Nanobody design against a bacterial DUF4019 domain-containing protein

Target sequence: MKPVLLSLACFGLLNFLPAQAAAPDGVEKAKLAAQHWLALTDRQQYAQSWQQAAGFFKASIPQSTWVKALKTNRAPLGRLKSRQLKFSAFTKTLPKAPKGNYVLLHYRSVFERQANVTETVTTLLDKGGVWRVAGYSIQR

Starting nanobody, numbered sequentially along the chain: QVQLVESGGGLVQAGGSLRLSCAASGSTFTPLIMGWYRQAPGKQRELVAAISIDGITDYADSVKGRFTLSRDNAKNTVYLQMNSLKPEDTAVYYCNVYIFRPYWGQGTQVTVSS

Folding the sequences together gives this model.
């Protein structure tokens, strides 16, 4: 079994898969990571939202402190009725954070007990090339 | 230490215009989001408008078509042009910027008389 001859026939396949992972479209992967993570908070899985966050986030706040913060600030809003991503912003630098690849996501959300809520999710391209949540803020 | 300097509030007749501005100083980082919230007496604070570092805007439904938000990234300044003002626009308007967390201005009063 000799794969050498197949290299000529497969040139196009290798050329079609160059480093697209380096393309600037990491924003779409960040959006998906934020969506998945927000679903944990919507299901009141606050401990899991900490566990699945970026290493930088977990180093900055203890899990018990995080769970208490969401019980205080997120749980009283009730069920999610709608969430709309309005825009995102990319940066390589944030104050007091390591240089990296960050996407900040600005949502307008409606909950059972409060309309007109702004949710801001910060995501980070974490170890292994995986986008993870590195910050979350609720503004109303 | 981030400091926000708001200006441009005041008293205006219904149908009139005002322009609010807010400059962020004390940080070398360009804010990722800038905007305005407002709070009328007895009401919860609400988003009026937000603008991304790239100029993408989000407006409250109640102000769409009347208010225009813009920013000057070189000056770290956000501007809210408020046209066709209504008495229900009467509120304290708070500048808001997001660098790595939100920062808030002291607020500026806008009063629209009928």

All structures and binding outcomes here come from computation, not experiment.

1. The first candidate has tryptophan in place of Ile51 (CDR2) and phenylalanine in place of Tyr98 (CDR3). Ile51 grazes the target's Phe87, while Tyr98 rests against its Leu104 and Thr120. Predicted binding is much weaker, so the starting design remains the parent sequence. No reliable pose emerges to show whether the added bulk or the missing hydroxyl is responsible.

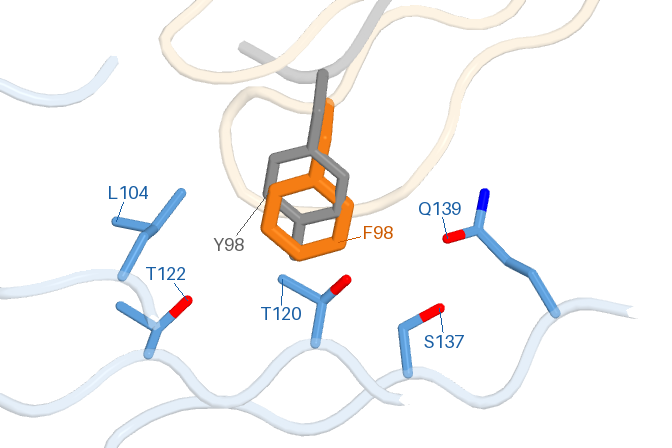
Phenylalanine in place of Tyr98 near target Leu104 and Thr120, with the old side chain gray, the new one orange and target residues blue. Dashes in these pictures mark polar contacts in a single prediction; the text follows the consensus of the predictions, so the two can differ.

2. Glutamate goes in place of Ile56 (CDR2), which lies against target Phe87, and asparagine in place of Tyr98, which contacts target Leu104 and Thr120. Predicted binding is stronger, and this candidate becomes the parent sequence. Glu56 still meets Phe87, while Asn98 gives up Leu104 and hydrogen-bonds to Thr120. The binder's Phe100 also trades target Pro95 for target Phe56. A small amide may suit the polar threonine, though neither change is isolated.

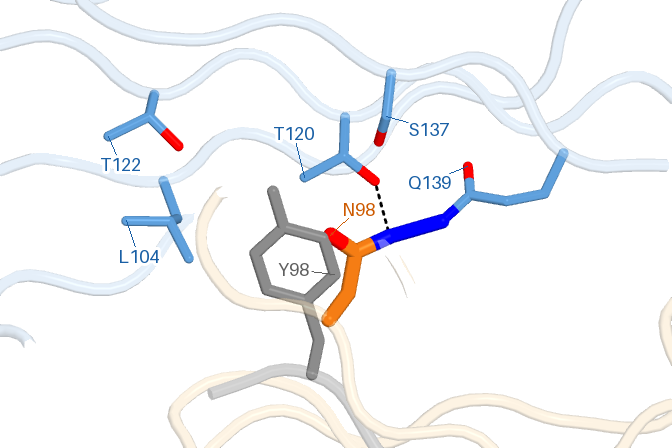
Asparagine in place of Tyr98, with target Leu104, Thr120 and Ser137.

3. This candidate carries tryptophan in place of Phe29 (CDR1) and asparagine in place of Asp58 (CDR2). Phe29 touches target Pro95; Asp58 contacts target Lys86, hydrogen-bonds to His106 and forms a salt bridge with Arg108. Predicted binding is far weaker, with no dependable pose, and both changes are dropped. Losing a negative charge beside basic residues is a plausible cause, as is crowding by tryptophan.

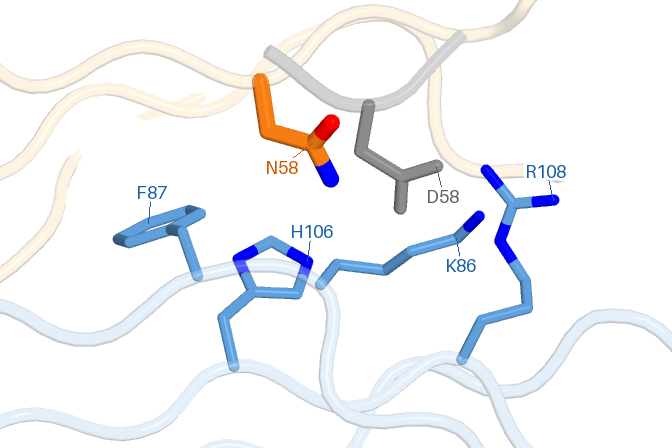
Asparagine in place of Asp58, with target Lys86, His106 and Arg108.

4. Leucine is tried in place of Phe100 (CDR3), whose ring sits among the target's Phe56, Leu94, Ala97 and Thr122. The parent sequence stays, as predicted binding is weaker. Leucine keeps Leu94 and Thr122 but misses Phe56 and Ala97, suggesting that this mostly nonpolar patch needs the ring's reach.

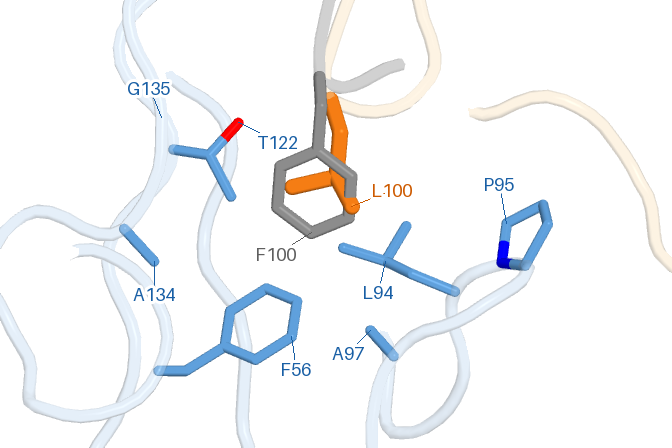
Leucine in place of Phe100, with target Phe56, Leu94, Ala97 and Thr122.

5. CDR2 receives tyrosine in place of both Ile51, which brushes target Phe87, and Asp54, which has no lasting target contact. Predicted binding is about the same, and neither is kept. Tyr51 remains peripheral, while Tyr54 meets target Ala89 and hydrogen-bonds to the Phe90 backbone. Losses elsewhere, including the hydrogen bond from binder Tyr37 to target Thr118, may offset this gain.

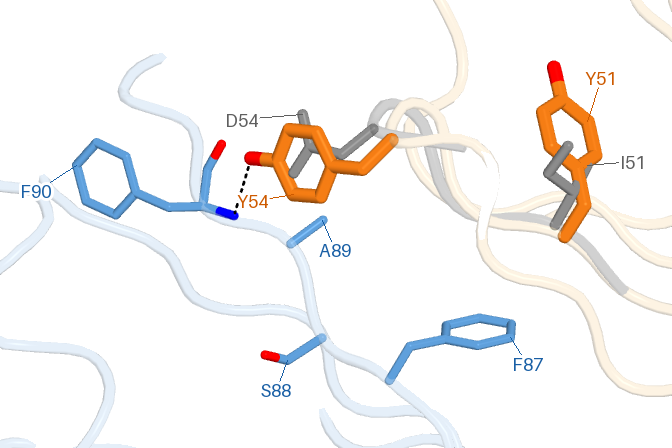
Tyrosines in place of Ile51 and Asp54, with target Phe87, Ala89 and Phe90.

6. Next come lysine in place of Ile33 (CDR1) and valine in place of Ile53 (CDR2). Ile33 leans on target Phe87 and Leu104, whereas Ile53 only skims Ala89. Predicted binding is much weaker, and the parent sequence stands. The pose is uncertain, but a charge against that hydrophobic pair seems likelier to hurt than a trimmed peripheral side chain.

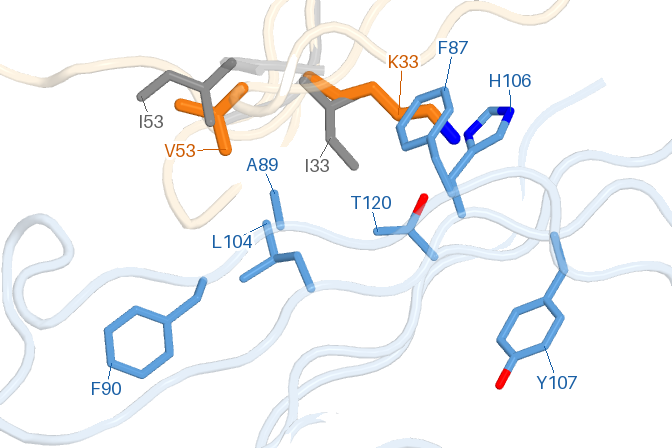
Lysine in place of Ile33 and valine in place of Ile53, overlaid on the parent's pose near target Phe87, Ala89 and Leu104.

7. Asparagine in place of Phe29 is paired with glutamate in place of Ile51. The old residues contact target Pro95 and, faintly, Phe87, respectively. The pair is set aside because predicted binding is far weaker, without a credible pose. Both changes make a hydrophobic position polar, which could disturb either the interface or the nanobody's own packing.

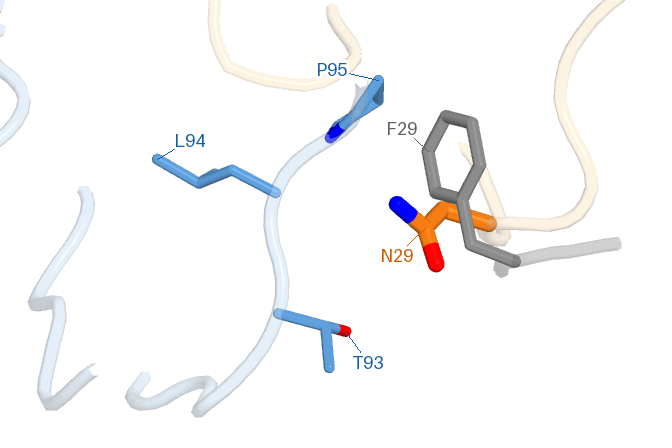
Asparagine in place of Phe29, with target Thr93, Leu94 and Pro95.

8. Methionine stands in place of Ile99 (CDR3), which touches target Pro95 and hydrogen-bonds through its backbone to Thr122. Predicted binding is essentially unchanged, and isoleucine stays. Methionine keeps Pro95, but the backbone bond disappears, as do binder Asn98's contacts with target Thr120. Either nonpolar chain seems adequate beside the proline.

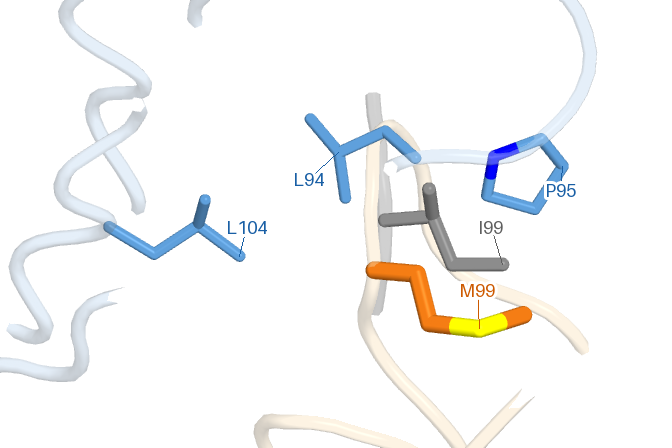
Methionine in place of Ile99, with target Leu94, Pro95 and Leu104.

9. The single change is threonine in place of Ser52 (CDR2), which abuts target Phe87. Predicted binding is much weaker, so serine is retained. Threonine still touches Phe87, but binder Tyr37 loses target Thr118 and Arg140. The extra methyl may shift the whole nanobody, although the local contacts do not explain so large a drop.

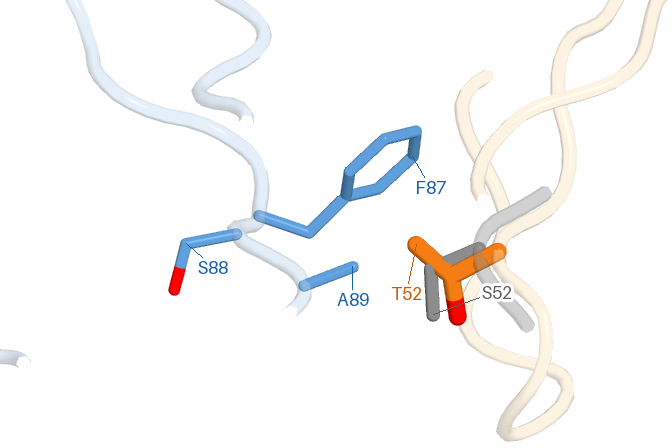
Threonine in place of Ser52, with target Phe87, Ser88 and Ala89.

10. Leucine goes in place of the binder's Glu56, a neighbor of target Phe87. Predicted binding holds about level, and the parent sequence keeps glutamate. Leucine touches the same ring, so charge appears unimportant here. This hints that Asn98 mattered more in candidate 2.

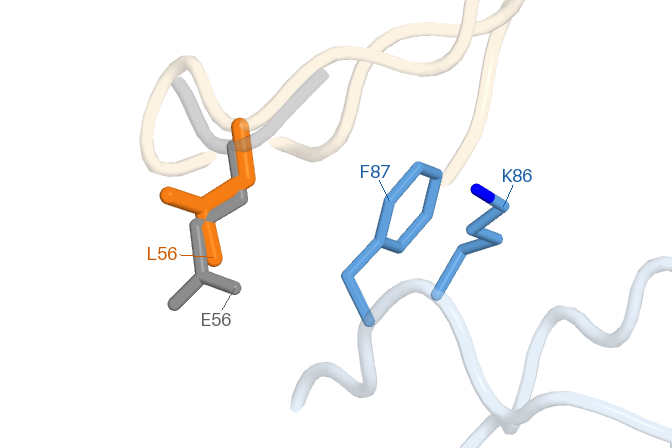
Leucine in place of Glu56, with target Lys86 and Phe87.

11. This candidate has alanine in place of Ile33 and glycine in place of Ala50 (CDR2). Both old residues contact target Phe87, and Ile33 also meets Leu104. With predicted binding far weaker, neither carries forward. Ala33 retains its partners, but Gly50 hardly reaches Phe87. Shrinking both probably leaves that ring poorly covered.

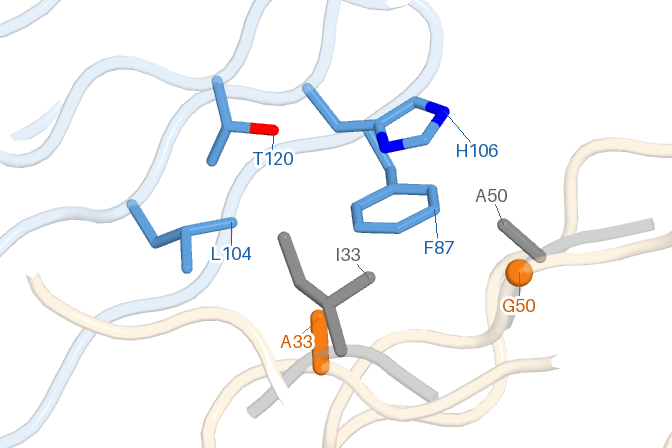
Alanine in place of Ile33 and glycine in place of Ala50, with target Phe87 and Leu104.

12. Phenylalanine is tried in place of Ile33, again beside target Phe87 and Leu104. Predicted binding is stronger, making this the parent sequence. The ring keeps those contacts and extends to target Ser88, Leu105, His106 and Thr120. Its broad face likely covers these strands more fully than isoleucine can.

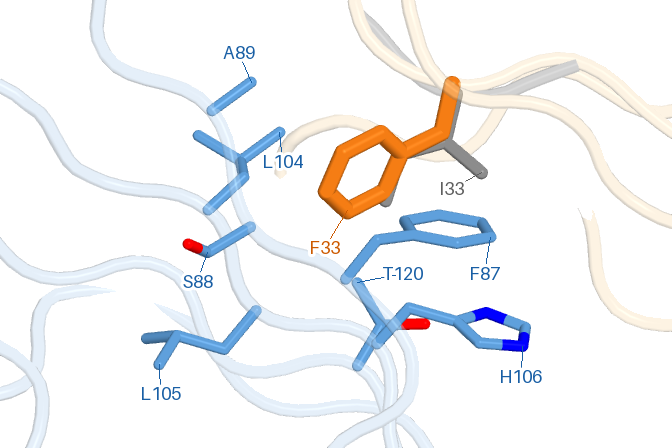
Phenylalanine in place of Ile33, with target Phe87, Ser88, Leu104, Leu105, His106 and Thr120.

13. Phenylalanine in place of Tyr59 (CDR2) accompanies aspartate in place of Pro102 (CDR3). Tyr59 lightly touches target Arg108, and Pro102 grazes Ser137 and Gln139. Both changes join the parent sequence, since predicted binding is stronger. Phe59 stays marginal, while Asp102 hydrogen-bonds to Ser137 and Gln139, though binder residues 98 and 99 lose their hydrogen bonds to target Thr120 and Thr122. A carboxylate suits these polar partners and is the likelier contributor, but it is not tested alone.

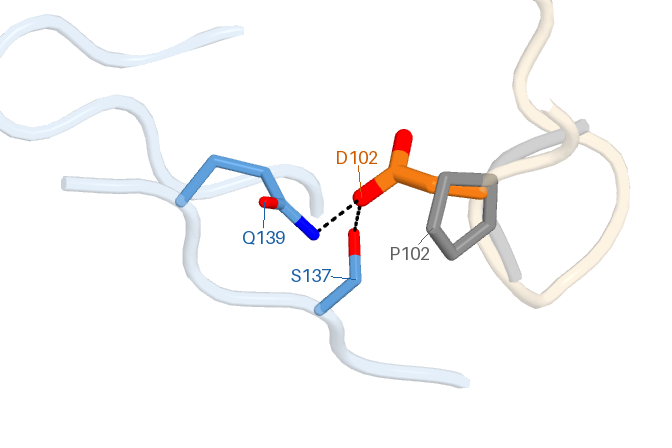
Aspartate in place of Pro102, with target Ser137 and Gln139.

14. Valine goes in place of Phe29, which now rests on target Leu94 and Pro95. Predicted binding is weaker, and phenylalanine stays. Valine reaches only Pro95, so it is probably too short to cover this loop.

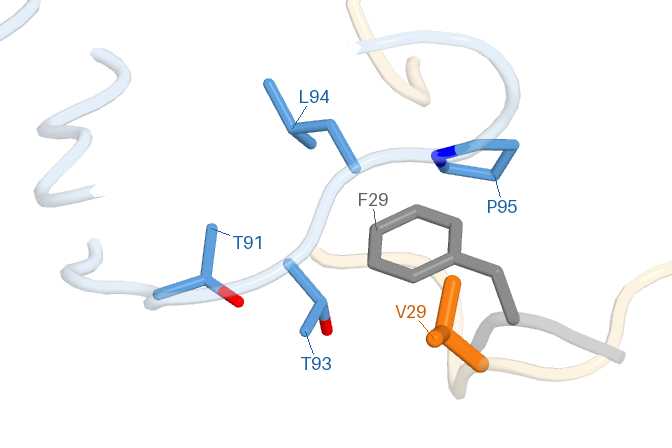
Valine in place of Phe29, with target Leu94 and Pro95.

15. Two starting residues return: isoleucine in place of Phe33 and tyrosine in place of Asn98. Phe33 spans the target's strands around Phe87 and Leu104, while Asn98 touches target Thr120 and hydrogen-bonds to Ser137. Predicted binding is much weaker, and the parent sequence is kept. Ile33 loses target Ser88, Leu105 and Thr120; Tyr98 adds Leu104 and trades the Ser137 hydrogen bond for one to Thr122. Reduced coverage at position 33 probably contributes, but tyrosine's share is unresolved.

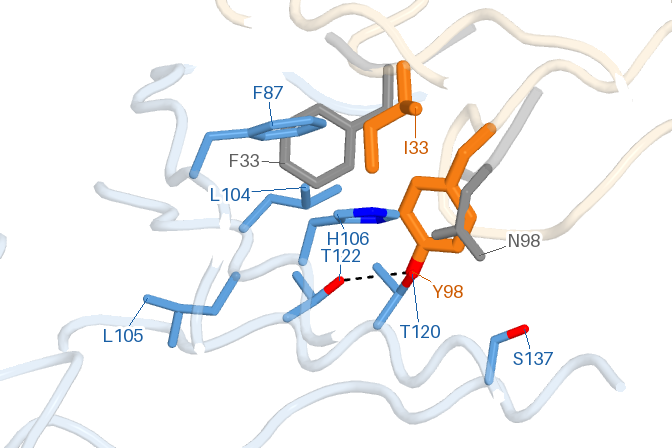
Isoleucine in place of Phe33 and tyrosine in place of Asn98, with target Phe87, Leu104, Thr120 and Thr122.

16. Threonine is tried in place of Phe29, the binder's contact with target Leu94 and Pro95. The change is discarded, as predicted binding is weaker. Threonine only brushes target Thr93 and Pro95. Like valine, it appears to lack the necessary nonpolar surface.

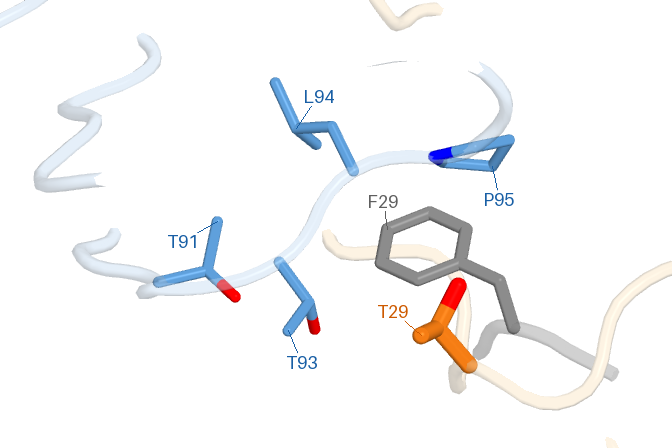
Threonine in place of Phe29, with target Thr93, Leu94 and Pro95.

17. This candidate has serine in place of Phe33 and histidine in place of Asp102. Phe33 covers the patch around target Phe87 and Leu104, and Asp102 hydrogen-bonds to target Ser137 and Gln139. Predicted binding is weaker, so the parent sequence stands. Ser33 retains only Phe87, while His102 bonds to Thr120 and Ser137 and leaves Gln139. Lost ring packing is a likely cost, though the two effects cannot be separated.

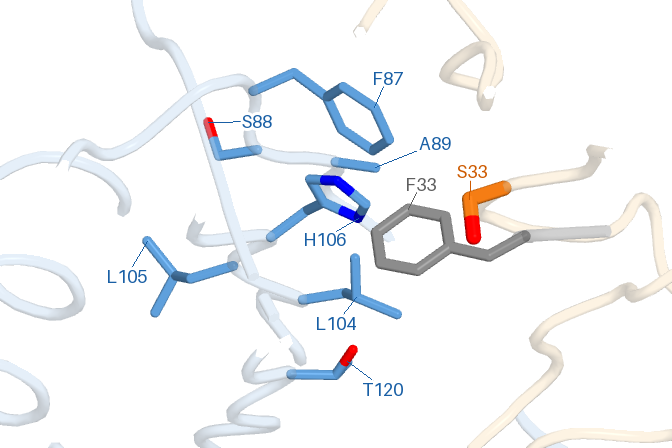
Serine in place of Phe33, with target Phe87, Leu104 and His106.

Candidate 13 is the best overall, with a confidently modelled interface and much stronger predicted binding than the start. It carries Phe33, Glu56, Phe59, Asn98 and Asp102.

Final sequence: QVQLVESGGGLVQAGGSLRLSCAASGSTFTPLFMGWYRQAPGKQRELVAAISIDGETDFADSVKGRFTLSRDNAKNTVYLQMNSLKPEDTAVYYCNVNIFRDYWGQGTQVTVSS

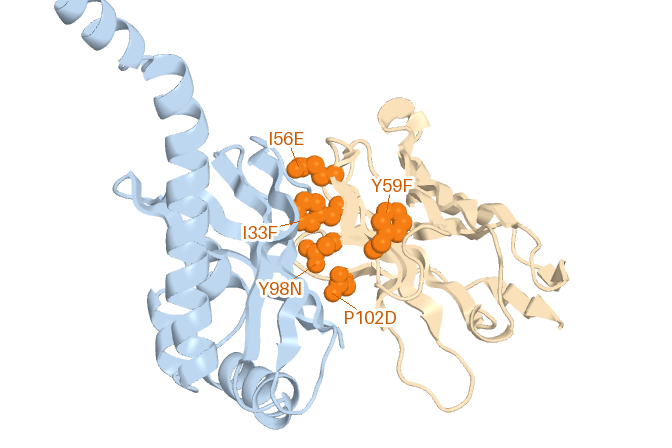
The final complex, with the target pale blue, the binder pale orange and side chains that differ from the start as orange spheres.

Against this target, the predictions favor phenylalanine at three binder positions: 33 on the strands around target Phe87 and Leu104, 29 on the Leu94–Pro95 loop, and 100 against target Phe56 and Ala97. Binder Ala50 and Ser52 appear best left small but intact beside target Phe87, while positions 56 and 99 tolerate the alternatives tried.

Polar contacts complete the favored interface, although their individual contributions are not isolated. Binder Asp58 offers a negative charge to target Lys86 and Arg108, and Asn98 and Asp102 offer compact hydrogen-bonding groups to the target's Thr120, Ser137 and Gln139 patch. Framework Tyr37 and Gln44 bond to target Thr118 and Gln114.

The predictions argue against shrinking the three key rings or branching position 52. More tentatively, they disfavor placing a charge at 33 or removing the one at 58.